Nanobody replacements against a Methanosarcina I42 family protease inhibitor

The target, a protease inhibitor I42 family protein from Methanosarcina (possibly one domain of it): MLKRPFTIQFPESPGTGFSWDIATTNGLEVMSERYVPCEEDTVDGGYRVWEIQVISCGSQRITGTCRKGNQIVSCFEISIDA

The starting nanobody, numbered sequentially along its chain: EVQLQASGGGFVQPGGSLRLSCAASGATEDLYGVGWFRQAPGKEREFVSAIFTADFTIHYYADSVKGRFTISRDNSKNTVYLQMNSLRAEDTATYYCAWDSERTILGPYDYWGQGTQVTVSS

Folding the sequences together gives this model.
């Protein structure tokens, strides 16, 4: 039985060279990924947005890494009890 | 229409504990996500912890509070708690809760409550 999807959003400023990537456990599927810029067209800021589908019951996890070039500069971890 | 009541703040010594509560009333639709934020004087508001509850449950903690704070939601799903243990001086801030009607965690929240003051001082 498929659960309904949910969305996560994290701040991102690609013009500064920082970018987010995510990895998920096997019970999650990334349905879409997009960048939503700030309200001002000329401002280098916004949110990275992922839409996530839960496809298996049990404990799942999302790990996000923010990189500048080859260096990891930040991480997040989200725990899901699906 | 949706009203949020944050409570439970106070004065505590370093190493002490406090439990914050955030109650929602007046909602006519499901409220899925709840986030706790904090703001110290002269600083930007920062994200502390979040819980999403619907057909599954999601927990999130900022690195600065992971292992010390625990977010939970009661059976009614209209009240969320933030258990704060091992408090430090840098946890001093006004704490705000926010609720969201979208199926989003870690994003903009629709409804915001009044803050409750937490002061950690020896």

All structures and binding outcomes here were computed, not measured.

The first step was Ile105→Ser in the binder's CDR3, and its predicted effect was to weaken binding. Ile105 had made a backbone hydrogen bond with the target's Thr7, while the serine variant could not be placed reliably. Serine can make the same backbone bond, so that contact alone did not explain the loss. The starting sequence remained the working design.

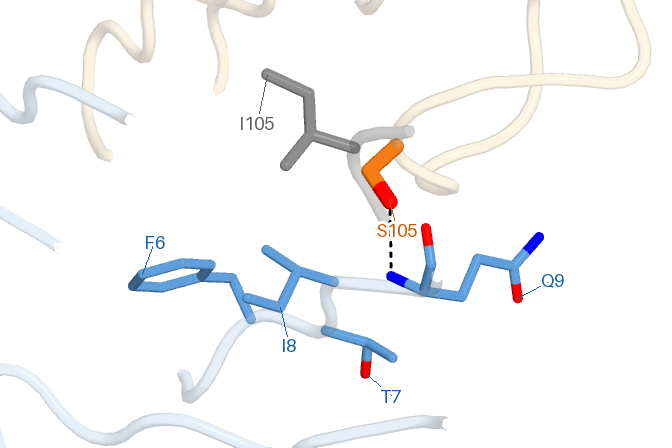
Ile105→Ser beside the target's Phe6, Thr7, Ile8 and Gln9, with the old side chain gray, the new one orange and target residues blue. Here and below, any dashes link polar atoms that lie close in one sampled model; the discussion ignores those that don't recur across predictions.

With Thr57→Ser in CDR2 and Arg103→Gln and Ile105→Tyr in CDR3, binding was likely to be poorer. The original residues all made backbone hydrogen bonds, Thr57 with the target's Asp81 and the others with its Thr7. No dependable complex emerged, and the blame could not be divided. None was kept.

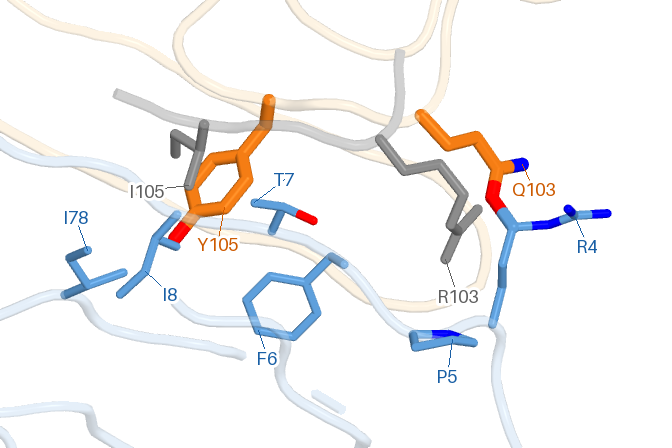
Ile105→Tyr and Arg103→Gln near target residues Arg4, Phe6, Thr7 and Ile8.

The predicted affinity conferred by Ile105→Val and Gly107→Asn, both in CDR3, trailed that of the working design. Gly107 had only grazed the target's Gln9, and the variant's placement was uncertain. A shorter side chain at 105 or lost flexibility at 107 might have been responsible. Both were dropped.

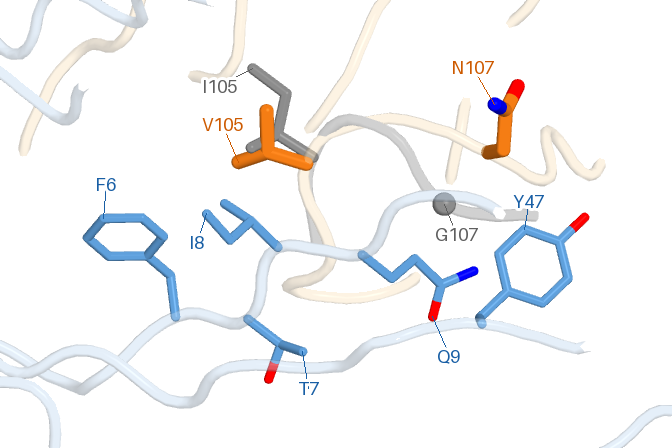
Ile105→Val and Gly107→Asn with target residues Phe6 through Gln9.

Compared with the working design, the binder carrying Arg103→Leu showed a large gain in predicted affinity. Arginine had hydrogen-bonded to the backbone of the target's Arg4 and Pro5, but it also put a positive charge beside Arg4. Leucine gave up those bonds while keeping the packing against Arg4 and Phe6 and the backbone bond with Thr7. Relief of charge repulsion, with a nonpolar side chain still covering Phe6, probably explained the gain. The binder's Tyr32 and Phe56 also picked up contacts with Arg4, although its Ile58 and Leu106 lost touch with the target's Ile78. This became the working design.

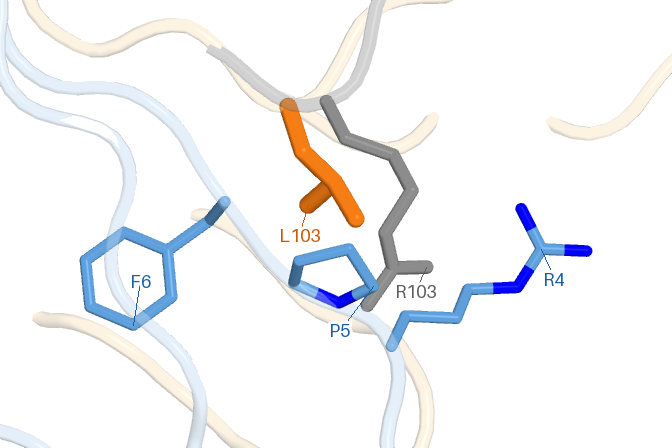
Arg103→Leu against the target's Arg4, Pro5 and Phe6.

The form with Ala54→Val in CDR2, Leu103→Ser and Leu106→Arg was predicted to grip the target far less tightly. Ala54 had no lasting contact, but Leu103 had rested on the target's Phe6 and Leu106 on its Phe10. The variant gave no trustworthy complex. Putting polar residues against both rings was a plausible cause, though no replacement was isolated, and all were discarded.

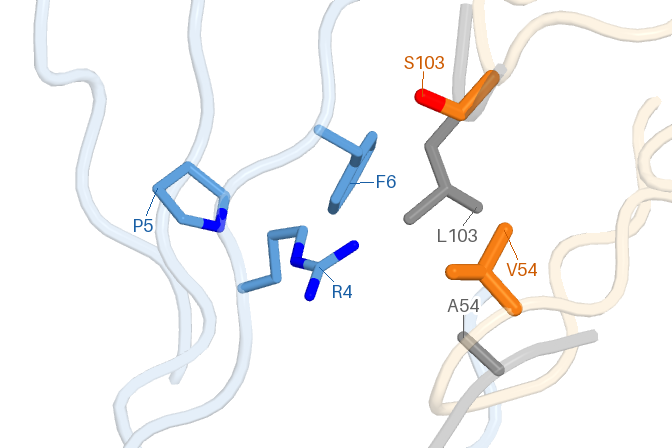
Leu103→Ser and Ala54→Val near the target's Arg4, Pro5 and Phe6.

With Asp55→Glu and Thr57→Ile in CDR2, computed binding came out much weaker than for the working design. Asp55 had lain against the target's Lys3 and hydrogen-bonded with both Lys3 and the Arg4 backbone. Glutamate kept the charge with a longer reach, and isoleucine removed a hydroxyl beside the backbone pairing with the target's Asp81. Either might have disturbed the loop, but there was no reliable model to tell. Neither was retained.

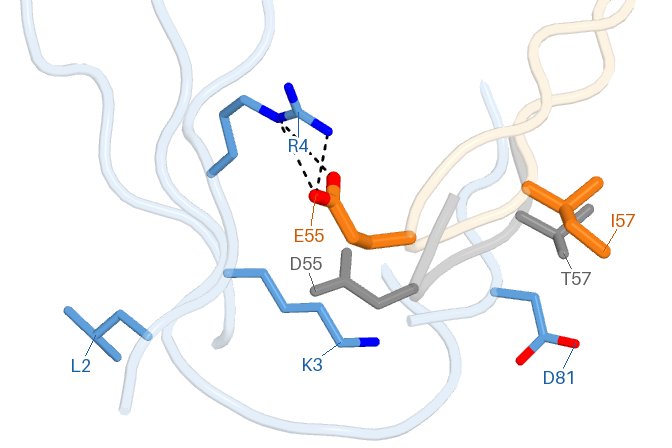
Asp55→Glu and Thr57→Ile with the target's Lys3, Arg4 and Asp81.

What Asp55→Tyr and Phe56→Ile did to predicted binding was weaken it sharply. The Phe56 ring in CDR2 had nestled among the target's Lys3, Arg4, Phe6, Val54, Ile80 and Ala82. Isoleucine may have been unable to cover that surface, while tyrosine removed the acid next to two basic residues. The binding position became uncertain, and the working design stood.

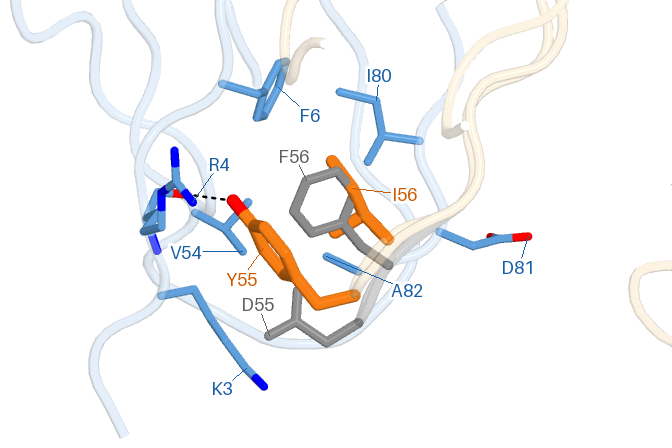
Phe56→Ile and Asp55→Tyr among the target's Lys3, Arg4, Phe6, Val54, Ile80 and Ala82.

When Tyr32→Trp in CDR1, Thr57→His and Gly107→Gln were made, binding was expected to be far poorer. Tryptophan still lay against the target's Arg4 but lacked tyrosine's hydrogen bond to it. His57 preserved the backbone pairing with Asp81, and Gln107 gained a bond to the target's Gln9 as the binder's Leu106 lost one. Packing of the binder's Phe56 on Ala82, and of its framework Tyr60 on Glu77, also disappeared. These scattered losses suggested a shifted fit without identifying a culprit, and the set was rejected.

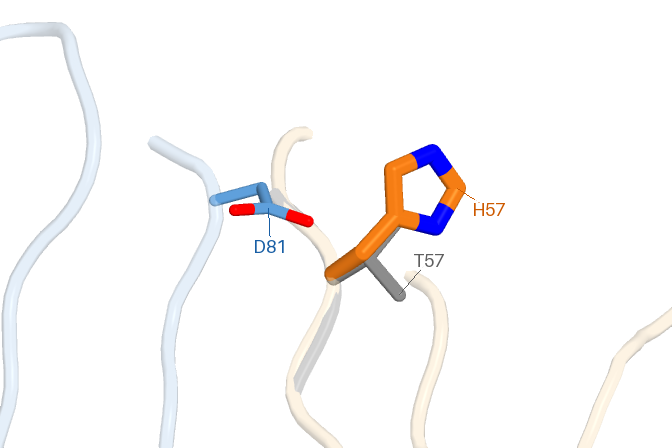
Thr57→His next to the target's Asp81.

The modelled affinity conferred by Thr57→Asp, Ile58→Gln and Ile105→Met fell far short of the working design's. Ile58 in CDR2 had packed against the target's Phe6 and Ile80, and Ile105 by then sat against its Phe6 and Ile8. No convincing complex formed. An acid near the target's Asp81 and an amide on a greasy patch were both possible liabilities. Nothing was carried forward.

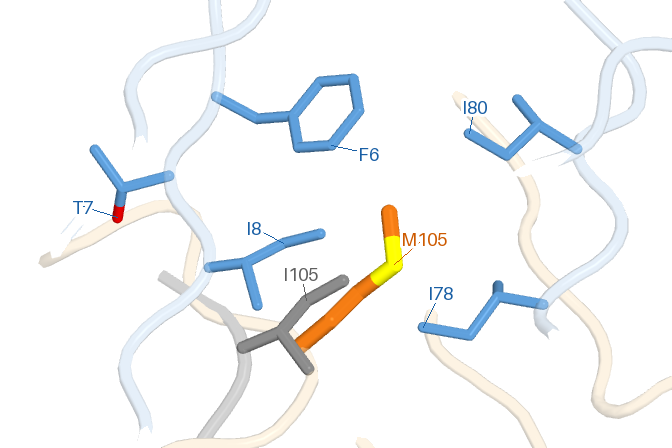
Ile105→Met near the target's Phe6, Thr7, Ile8, Ile78 and Ile80.

Relative to the working design, the binder carrying Phe52→Leu in CDR2, Phe56→Tyr and Ile105→Phe showed a gain in predicted affinity. Position 52 had no stable target contact either way. Tyr56 kept most of the old ring's packing, apart from Ile80, and added a hydrogen bond to the target's Arg4 backbone. Phe105 lay against the target's Ile8 and Ile78 instead of Phe6 and Ile8, still pairing with Thr7. Some CDR3 packing on Thr7 and Gln9 was lost, along with backbone bonds to Gln9. Either new ring could have outweighed that cost, and all three replacements entered the working design.

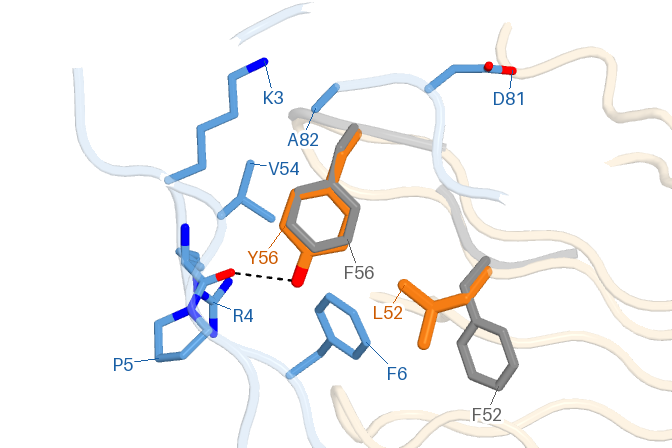
Phe56→Tyr and Phe52→Leu with the target's Lys3, Arg4, Phe6, Val54 and Ala82.

The Leu103→Glu form was predicted to hold the target much less tightly. Glutamate made a salt bridge with the target's Arg4, and the binder's Tyr56 regained contact with Ile80, but position 103 lost both its packing on Phe6 and its backbone bond with Thr7. Nonpolar cover and backbone pairing apparently mattered more here than an opposite charge. Leucine stayed.

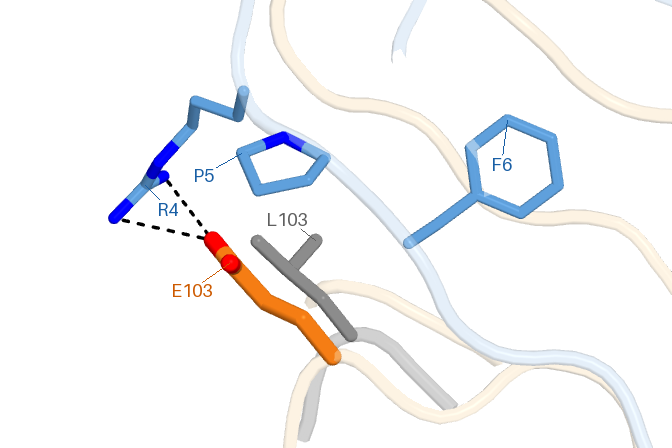
Leu103→Glu beside the target's Arg4, Pro5 and Phe6.

With Tyr56→Leu, Thr104→Leu and Gly107→Thr, predicted binding came out far weaker than for the working design. These removed the broadly packed ring at 56, its hydroxyl, and the Thr104 hydroxyl in CDR3, a residue that had hydrogen-bonded to the target's Thr7. The complex could not be modelled with confidence, so the individual costs were unknown. All three were set aside.

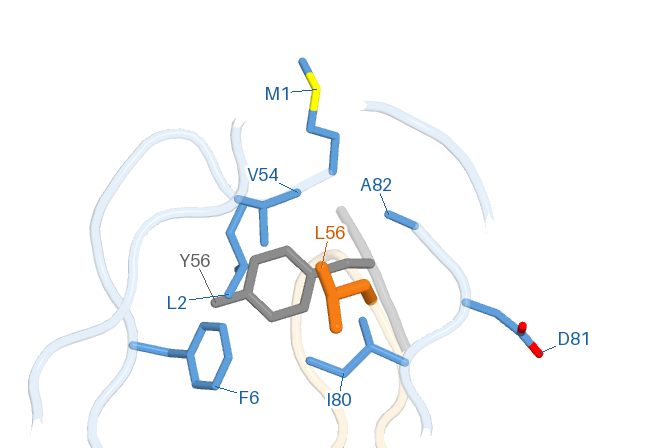
Tyr56→Leu near the target's Phe6, Val54, Ile80 and Ala82.

The computed effect of Tyr32→Val and Val34→Ala in CDR1 was to strengthen binding. Tyr32 had packed against and hydrogen-bonded to the target's Arg4, whereas Val32 made no persistent contact, and neither residue at 34 did. The binder's Asp55 recovered its bond to the Arg4 backbone and in this design also formed a salt bridge with Arg4. A smaller CDR1 may have let Arg4 settle against CDR2, though the two replacements were not separated. Both joined the working design.

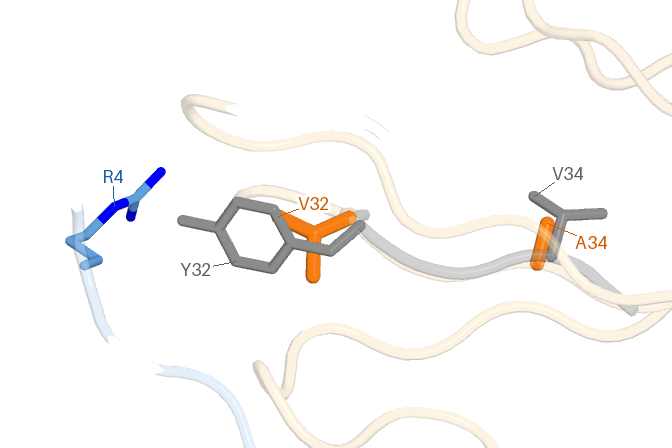
Tyr32→Val and Val34→Ala with the target's Arg4.

With Ile58→Lys, binding was likely to be much poorer. Isoleucine had sat against the target's Phe6 and Ile80, and the lysine variant found no reliable placement. Burying a charge on that nonpolar patch was probably costly, consistent with the earlier loss when glutamine was among the replacements. Ile58 was retained.

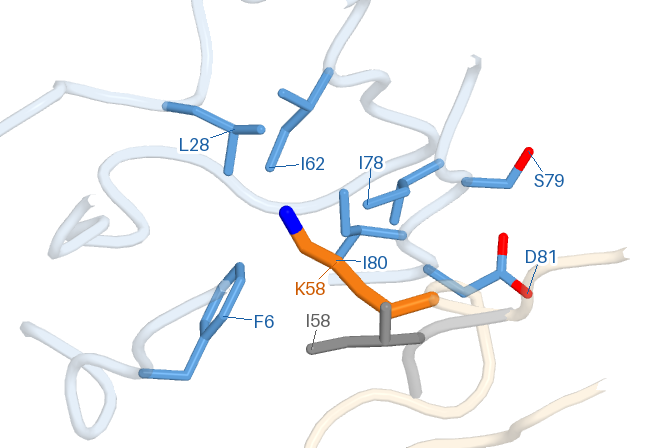
Ile58→Lys, with the variant laid onto the earlier design's pose, near the target's Phe6, Ile78 and Ile80.

The predicted affinity conferred by Asp55→His was below that of the working design. Histidine kept the packing and backbone hydrogen bond with the target's Lys3 but lost the salt bridge with Arg4 and the bond to its backbone. This suggested that a short acid suited the spot, particularly as the earlier glutamate variant had also fared badly, albeit with a second replacement. Aspartate stayed.

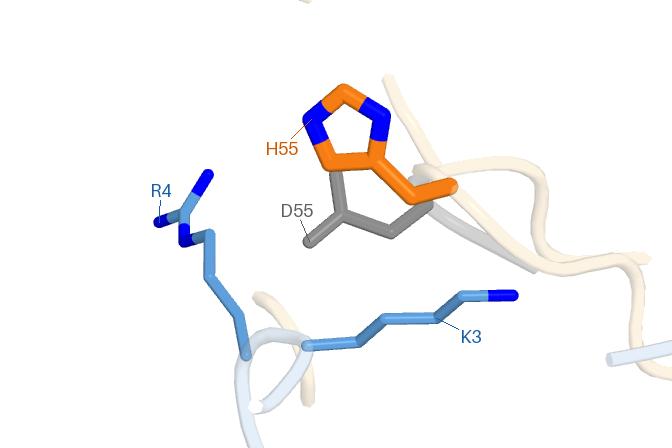
Asp55→His facing the target's Lys3 and Arg4.

Against the working design, the binder carrying Ala54→Tyr and Asp55→Tyr showed a large loss of predicted affinity. Tyr54 packed against the target's Arg4, which alanine had only brushed. However, Tyr55 kept just the packing on Lys3, losing aspartate's hydrogen bonds and salt bridge, and the binder's Tyr56 came away from Arg4. The added bulk apparently could not make up for those interactions, and neither replacement was kept.

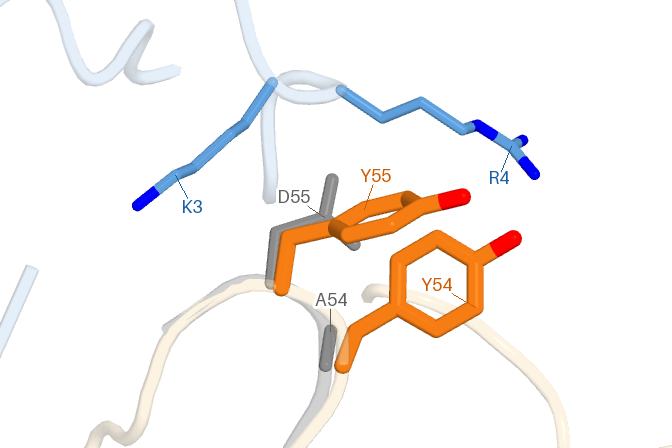
Asp55→Tyr and Ala54→Tyr beside the target's Lys3 and Arg4.

The best design overall carried Tyr32→Val, Val34→Ala, Phe52→Leu, Phe56→Tyr, Arg103→Leu and Ile105→Phe. It was predicted to bind far better than the start, with a confidently modelled interface.

Its sequence: EVQLQASGGGFVQPGGSLRLSCAASGATEDLVGAGWFRQAPGKEREFVSAILTADYTIHYYADSVKGRFTISRDNSKNTVYLQMNSLRAEDTATYYCAWDSELTFLGPYDYWGQGTQVTVSS

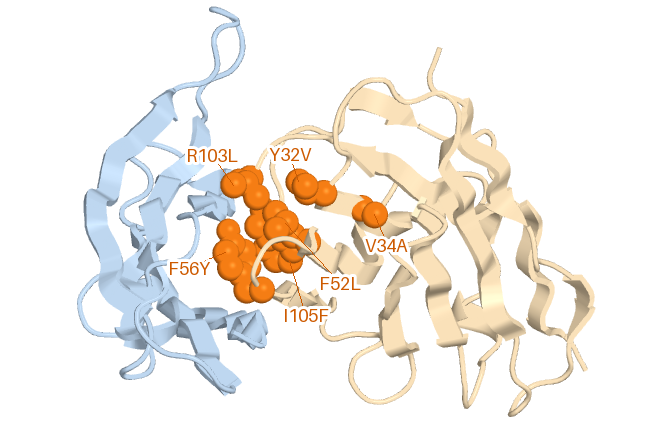
The whole final complex, with the target pale blue, the binder pale orange and side chains that differ from the start as orange spheres.

The predictions favored a binder that paired backbones with two target strands: Thr57 and His59 with the target's Asp81 and Ser79, and Leu103 and Phe105 with its Thr7. Around those bonds they favored nonpolar side chains, with the binder's Ile58 on Phe6 and Ile80, Leu103 on Phe6, Phe105 on Ile8 and Ile78, and Leu106 on Phe10. The framework contributed too, with Tyr60 against the target's Phe10 and Phe76 through Ile78, and Lys66 forming a salt bridge with its Glu77.

At the target's basic Lys3 and Arg4, the models preferred aspartate at binder position 55 and an aromatic ring at 56, with smaller residues at 32 and 34 helping as a pair. The clearest things to avoid were either charge at 103, lysine at 58, serine at 105 and loss of the aspartate at 55. Every variant that altered Thr57 or Gly107 also had weaker predicted binding, but those changes always came with others, so that warning was less certain.